The target was a NIPSNAP domain-containing protein from Sordariomycetes: MKISFAFLFALPATLARQQPPTELRSYTLATVNATNQYVQIWKKHIESLKQFNITTRAVWTPEGNDKQVMALVQYAIGDDPADVGAAYMASEAFTNDMVGFNFSNFESVVSTVLDPTSFSPVL

The starting nanobody, numbered sequentially along its chain: EVQLLESGGGEVQPGGSLRLSCAASGFTLSKYPISWYRQAPGKQREWVSIILPKDYTLYAESVKGRFTISRDNAKNTLYLQMSSLRAEDTAVYYCARSTGWFSREPGGNYDYWGQGTLVTVKP

A model of the two together, with the target as the first chain:
């Protein structure tokens, strides 16, 4: 029987990761006022995300676009971004951050999960 | 195994109503953002609506006021109540589970899709 093939398939993919997974989130809001409001909400998200071992590396507003917010977040090694992200969104912490914000102001929400290359600097 | 199964499609006259269902198995539906998408013949798949954990809902502008997304946690089932149907609502409708935080853009952050249910609004 091919014990060596089973050994090969059982190990390599999960052991190759050298850096925590990262996710770039891009939000387009309906108005400048909603954008400014959402920027202030991200001050709260920075703290609430820590409860889920999610680190915020940056929050930006792009030059030339006054209706966009971008955030770079990073997950702990070994965490599944999908499961942890869902747990955060189900939490009272997320709900409390969003008090007073009208969700219809989100016109676009784009997310890209990024796998660092082996040579990528540590963030 | 995660599965999503849509039902409730059919033919309807303009101005009519239908309720679509999406039965989920292999996961707790209320813990994840879940969307409805649709694809008309010859068009790209387009986002229709999303429900988040904690029952936040968002709608595409073309369906606001006519469609209502909801879920029944006891049945682990998502619904789309459609009313005031128009010819341009003719499409195959899909439910899809988000891979983490919510995203309303097609093709980005959805890991499981149903097979779809056809809605035809007769001219």
């Amino acid at each position: 029987m091919k014990i060596s093939f089973a050994f090969l398939f059982a190990l390599p993919a999960t052991l190759a990761r050298q850096q925590p997974p990262t996710e770039l989130r891009s939000y387009t809001l309906a108005t400048v006022n909603a954008t400014n409001q959402y920027v202030q909400i991200w001050k709260k998200h920075i703290e609430s995300l820590k409860q889920f071992n999610i680190t915020t590396r940056a929050v930006w507003t792009p030059e030339g676009n006054d209706k966009q917010v971008m955030a770079l977040v990073q997950y702990a090694i070994g965490d599944d971004p999908a499961d942890v992200g869902a747990a955060y969104m189900a939490s009272e912490a997320f709900t409390n951050d969003m008090v007073g914000f009208n969700f219809s102001n989100f016109e676009s929400v784009v997310s890209t999960v990024l796998d660092p290359t082996s040579f990528s600097p540590v963030l | 195994e995660v599965q999503l199964l849509e039902s409730g499609g059919g033919e309807v006259q303009p101005g009519g109503s239908l309720r679509l269902s999406c039965a989920a198995s292999g996961f707790t539906l209320s813990k994840y953002p879940i969307s409805w998408y649709r694809q008309a013949p010859g068009k790209q798949r387009e986002w229709v609506s999303i429900i988040l954990p904690k029952d936040y809902t968002l709608y595409a502008e073309s369906v606001k006021g006519r469609f209502t997304i909801s879920r029944d946690n006891a049945k682990n089932t998502l619904y789309l109540q459609m009313s005031s149907l128009r010819a341009e609502d003719t499409a195959v409708y899909y439910c899809a589970r988000s891979t983490g935080w919510f995203s309303r853009e097609p093709g980005g952050n959805y890991d499981y899709w149903g097979q779809g249910t056809l809605v035809t609004v007769k001219p």

Every structure and outcome here was computed, and nothing was measured at the bench.

## Trial 1: Y32V

We began in the binder's CDR1, where Y32 hydrogen-bonded to target D83 and rested on A86. The predicted verdict on Y32V was a loss. The variant could not be placed reliably, but valine presumably lacked both the reach and the hydroxyl for that bond.

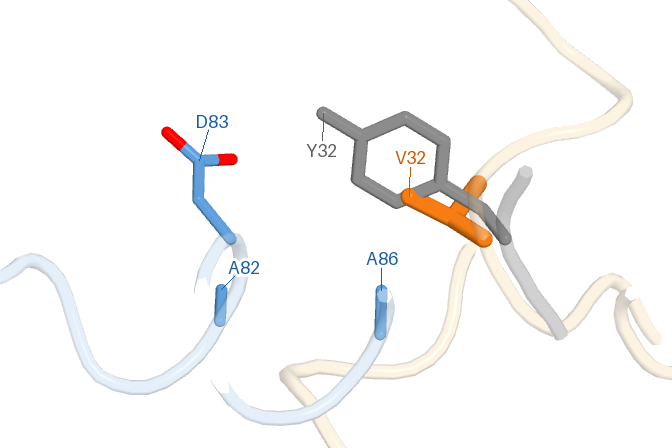
Y32V beside target A82, D83 and A86, with the old side chain gray, the new one orange and target residues blue. In every panel, a dashed line is a polar contact in that particular model; only those that persist from model to model count as bonds in the text.

## Trial 2: S103W

In CDR3, S103 hydrogen-bonded to the backbone of target V109. The S103W variant was predicted to bind about equally, so serine stayed. Tryptophan lay against target V110 and S111, but binder R104 lost its backbone bond to target V109 and binder E105 left target V110, perhaps an even trade.

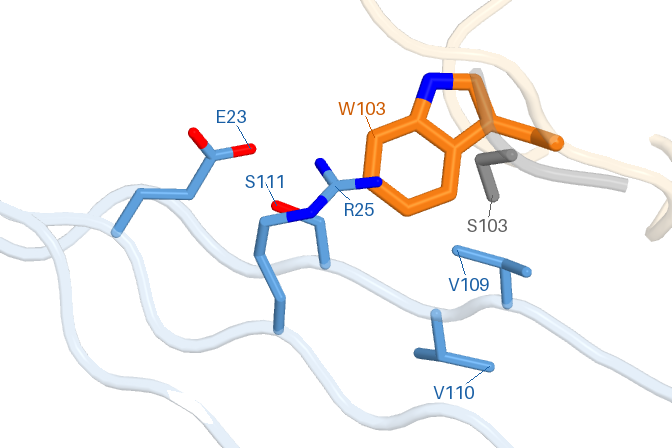
S103W with target V109, V110 and S111.

## Trial 3: P53M and Y56A

In CDR2, P53 touched target M89 and A90, while binder Y56 touched target F94 and F103. Combining P53M with Y56A led to lower predicted affinity. No dependable structure emerged, and either the proline's rigidity or the tyrosine's ring may have been missed.

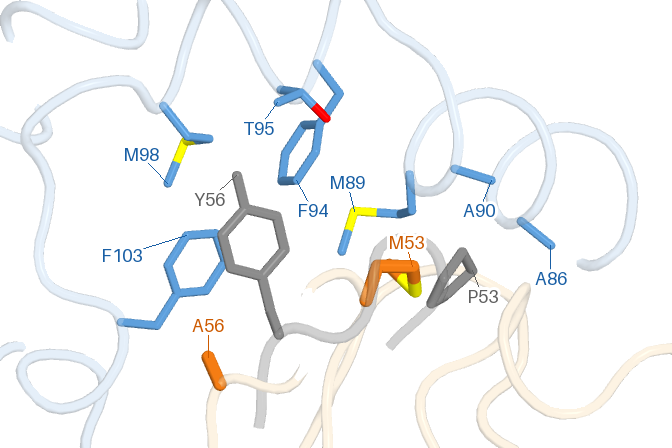
P53M and Y56A with target M89, A90, F94 and F103.

## Trial 4: L58R

Also in CDR2, L58 leaned on target F103. The modeling suggested that L58R greatly loosened binding compared with the running best, still the starting design. Its placement was uncertain, though a charged side chain plausibly made a poor partner for that hydrophobic spot.

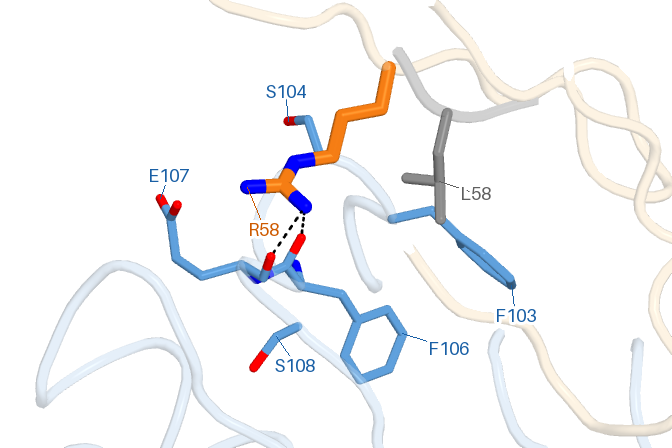
L58R with target F103, S104 and F106.

## Trial 5: W101F

Back in CDR3, W101 contacted target R25, W42, L49 and Y88 and hydrogen-bonded to Y75. Built from the running best, W101F was the stronger predicted binder and was carried forward. Phenylalanine sat against target R25, Y27 and M89, with its backbone bonded to E23 and S111. The smaller ring probably let the loop settle against the target's strands.

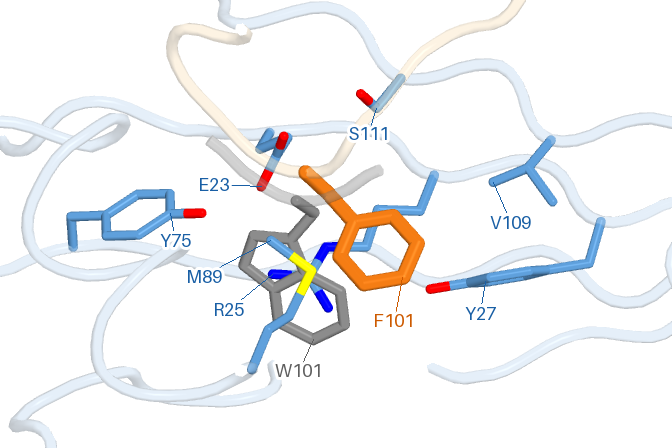
W101F with target E23, R25, Y27, M89 and S111.

## Trial 6: F101I

F101I then replaced the ring lying against target R25, Y27 and M89 with a branched aliphatic group. Basically, it pushed predicted binding downward. Isoleucine touched target R25, M89 and S111, but the Y27 contact and the backbone bonds disappeared. Taken with tryptophan, this suggested a site sized for a single aromatic ring.

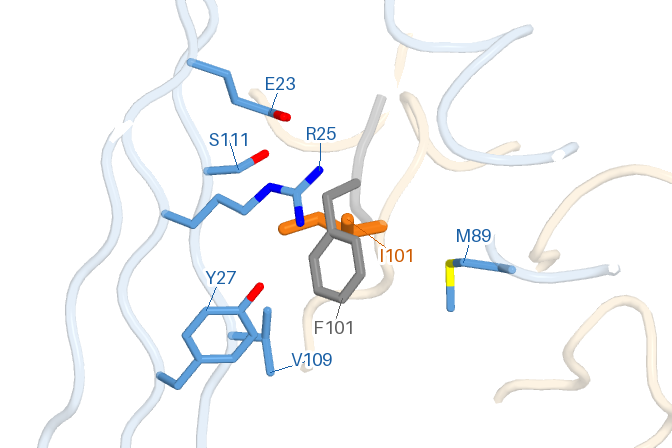
F101I with target R25, Y27, M89 and S111.

## Trial 7: K54R and L58Q

In CDR2 at this point, K54 touched target A90, and binder L58 touched target F103 and F106. For K54R with L58Q, the computed verdict was a large loss, with no trustworthy pose to inspect. Putting polar glutamine beside those rings may have hurt, but this pair could not separate the causes.

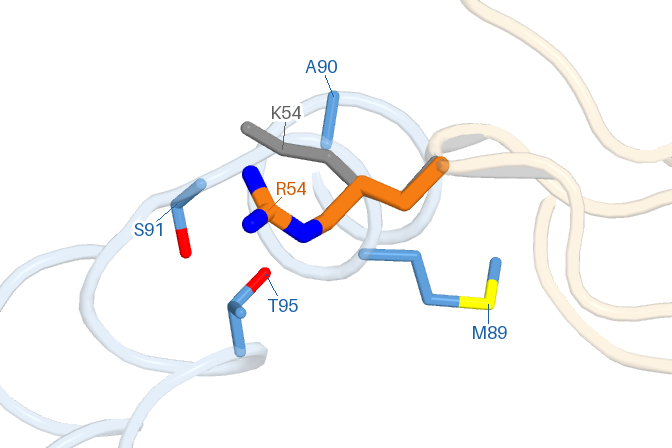
K54R, with the variant laid onto the earlier design's pose, near target M89, A90, S91 and T95.

## Trial 8: R104L

R104 in CDR3 hydrogen-bonded to the backbones of target F106 and E107, touched S108, and paired backbone to backbone with V109. The R104L variant was predicted to bind far better and became the running best. Leucine kept the backbone pairing and nestled against target S108 and V109. Elsewhere, binder G100 gained a backbone bond to target P81, and binder N109 reached target T112. Compact nonpolar packing apparently outweighed arginine's hydrogen bonds, which had to compete with water.

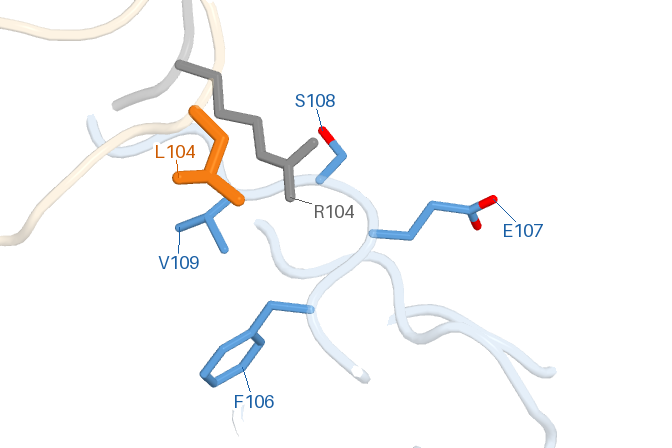
R104L with target F106, E107, S108 and V109.

## Trial 9: K54R and D111K

Binder K54 now touched target A90 and formed a salt bridge with E92, while D111 in CDR3 only grazed target A82. K54R with D111K left predicted affinity about level, and neither was kept. Arginine traded the salt bridge for hydrogen bonds to target T95 and the A90 backbone, and the new lysine merely brushed target D80. Both positions seemed tolerant, although opposing effects could have canceled.

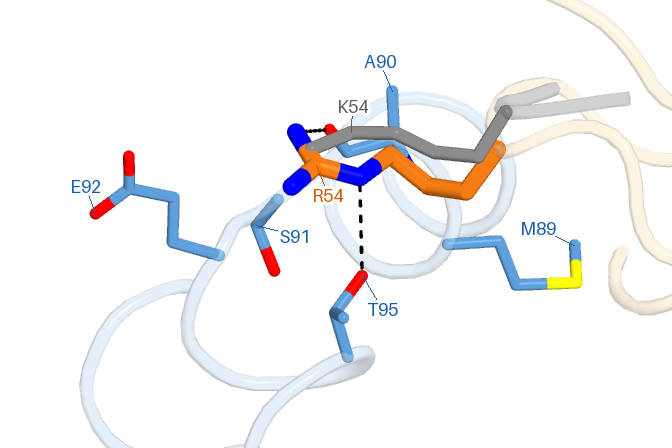
K54R with target A90, E92 and T95.

## Trial 10: E105D and N109T

In CDR3, E105 hydrogen-bonded to target S108 and touched V110. Binder N109 bonded to the backbones of target S111 and V113 and touched T112. The modeled complex suggested that E105D with N109T tightened binding, and both joined the running best.

Aspartate retained only the contact with target V110. Threonine preserved asparagine's bonds and added packing against target V113, while binder L104 reached target F106. Threonine's branched shape may have suited pairing with a strand, but neither mutation was tried alone.

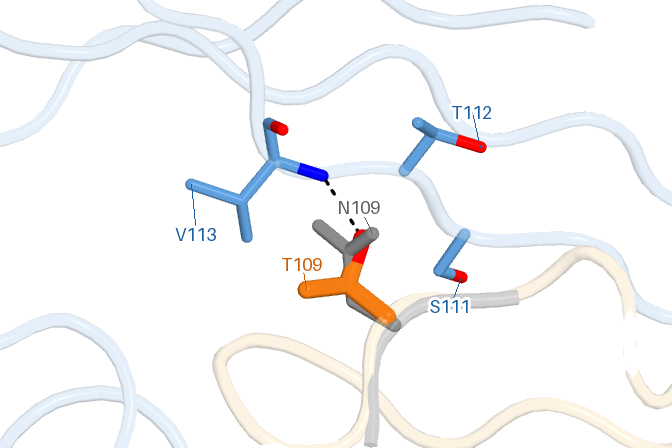
N109T with target S111, T112 and V113.

## Trial 11: G107V

G107 in CDR3 only skimmed target V110 and T112. Made from the running best, G107V came out as the weaker predicted binder. Valine found no lasting contact, and binder T99 and G100 lost their bonds to target A82 and P81. Glycine's flexibility probably helped shape the loop.

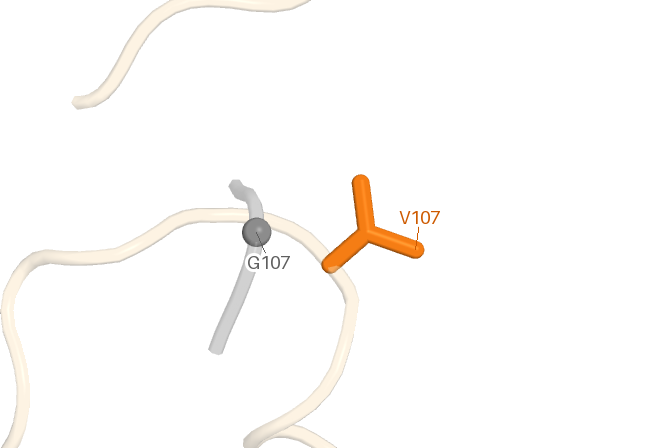
G107V, with the old binder laid onto the new pose and no target residue close enough to draw.

## Trial 12: Y32S

Binder Y32 still bonded to target D83 and rested on A86, and Y32S put its hydroxyl on a much shorter side chain. In short, that drove predicted binding sharply downward. Serine scarcely reached target A86, the D83 bond vanished, and binder P33 came off target M89. As with valine, reach seemed to matter.

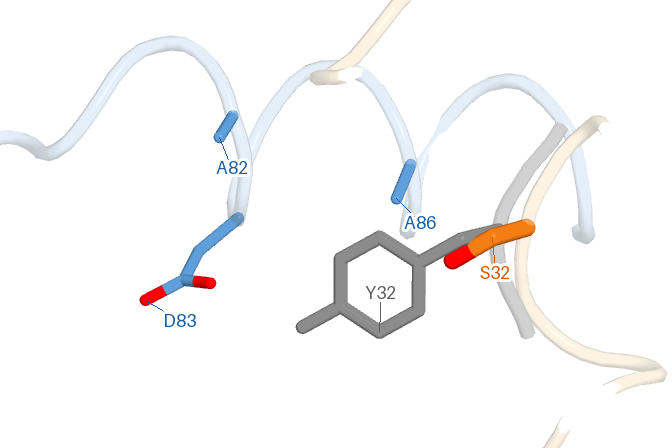
Y32S with target A82, D83 and A86.

## Trial 13: Y32W and Y56F

Next came two aromatic swaps: Y32W at the contact with target D83 and A86, and Y56F at the contact with target F103. The predicted verdict was a heavy loss. Phenylalanine still met target F103, while tryptophan touched target A82 and A86 without bonding to D83. That missing bond fitted the other results at binder position 32, though Y56F could have contributed.

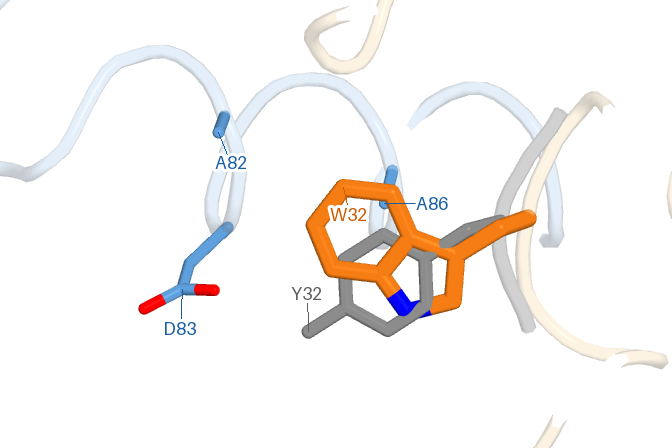
Y32W with target A82, D83 and A86.

## Trial 14: L58F

Binder L58 now lay against target F103 and S104. The L58F variant was predicted to bind far worse. Its ring touched target F103 and F106, but binder L52 lost target F103, and binder F102 lost its backbone bond to target S111. Being hydrophobic was apparently not enough here, and leucine's size and shape probably counted too.

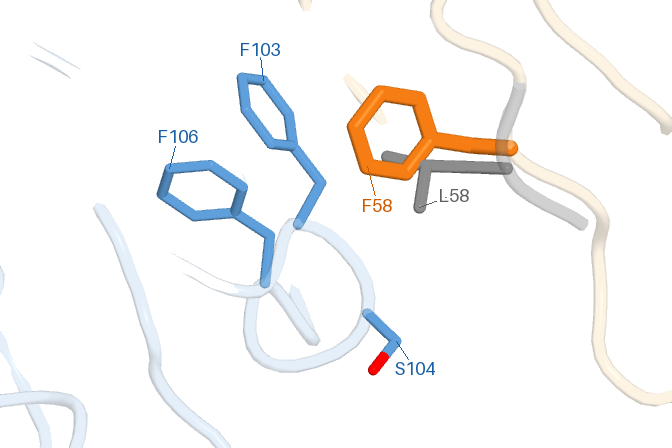
L58F with target F103, S104 and F106.

## Trial 15: P53W

Binder P53 sat against M89 and A90 on a target helix. P53W brought a steep drop in predicted affinity. There was no reliable complex to read, but tryptophan may have been too bulky for such a close approach.

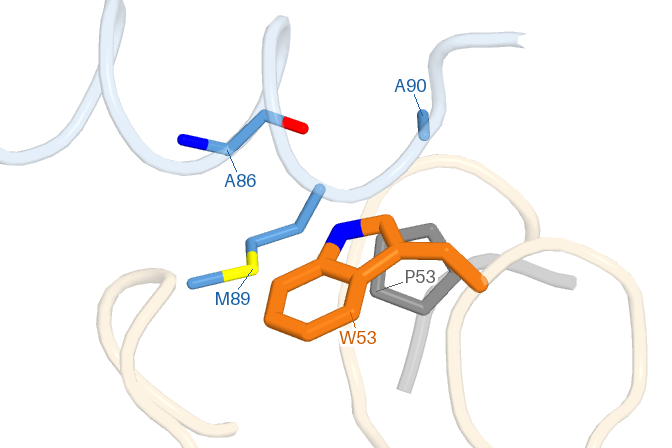
P53W with target A86, M89 and A90.

## Trial 16: P53L

What about leucine at that same contact with target M89 and A90? The modeling suggested that P53L loosened binding greatly against the running best, and its placement was unresolved. Methionine, tryptophan and leucine all added bulk and removed proline's backbone constraint, so either effect could have been responsible.

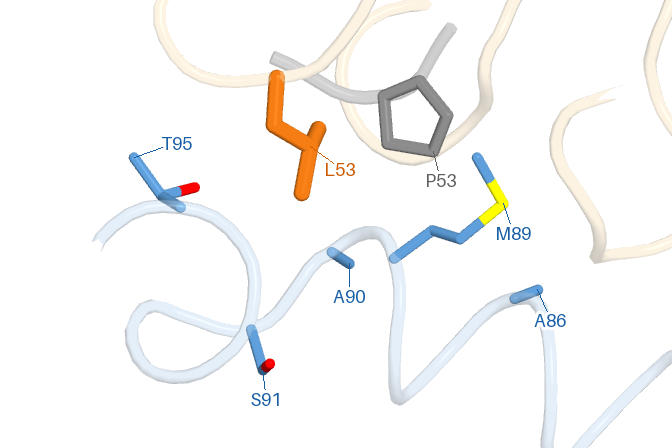
P53L with target A86, M89 and A90.

## Trial 17: Y56L and G108R

Binder Y56 leaned on target F103, and G108 in CDR3 lightly brushed target V110, S111 and T112. Built from the running best, the variant with Y56L and G108R was by far the weaker predicted binder. Leucine still touched target F103, arginine held no stable contact, and binder T99 and G100 lost their bonds to the target. A distorted CDR3 was plausible, but the missing aromatic ring could also have mattered.

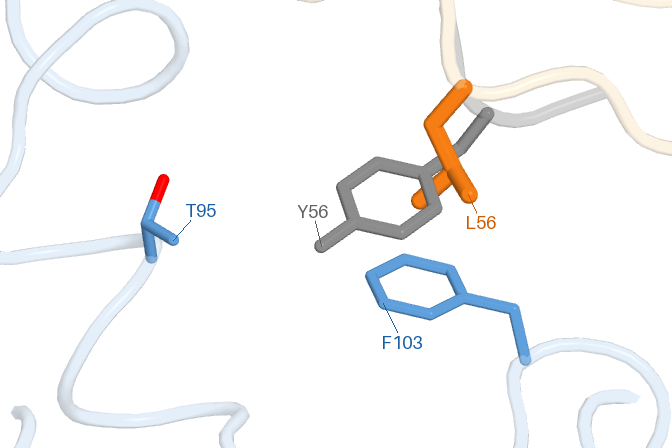
Y56L with target T95 and F103.

## Trial 18: G100K

G100 in CDR3 made a backbone-to-backbone bond with target P81. Put simply, G100K sent predicted binding far downward. Lysine bonded to the backbone of target S111 and touched S111 and V113, but the P81 bond disappeared and binder T99 let go of target A82. Making room for a side chain probably pulled the loop off that helix.

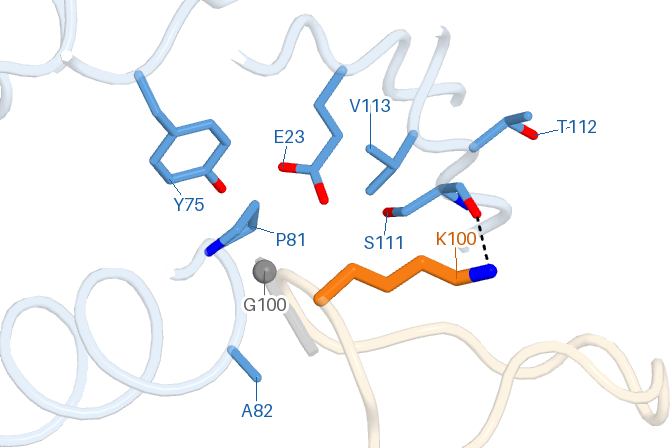
G100K with target P81, A82, S111 and V113.

## The overall best

The best design carried W101F, R104L, E105D and N109T. It was predicted to bind far better than the start, with a confidently modeled interface.

Its sequence was: EVQLLESGGGEVQPGGSLRLSCAASGFTLSKYPISWYRQAPGKQREWVSIILPKDYTLYAESVKGRFTISRDNAKNTLYLQMSSLRAEDTAVYYCARSTGFFSLDPGGTYDYWGQGTLVTVKP

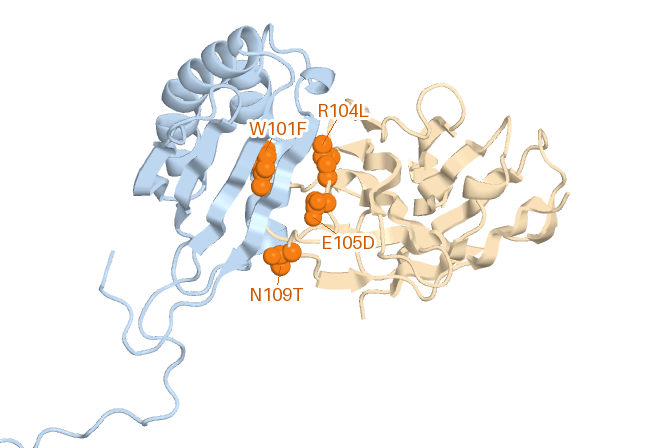
The whole final complex, with the target pale blue, the binder pale orange and side chains that differ from the start as orange spheres.

So what did this target want? In CDR3, the predictions favored phenylalanine at 101, against target R25, Y27 and M89, and leucine at 104, against target F106 and V109. Binder F102 shared that hydrophobic surface, and backbone bonds tied the loop to the target strand from V109 to V113. Binder D105 and T109 were favored as a pair.

In the other loops, the predictions favored keeping Y32 to reach target D83, compact P53 against target M89 and A90, and L58 against target F103. The case for binder Y56 was less certain because it never changed alone, while binder positions 54, 103 and 111 looked more forgiving.

Finally, the predictions argued against losing the tyrosine at binder position 32, adding bulk at 53, and putting charged or aromatic groups, and perhaps polar ones, at 58. They also favored leaving the binder's glycines at 100, 107 and possibly 108, where added side chains came with lost backbone bonds that seemed to hold CDR3 in place.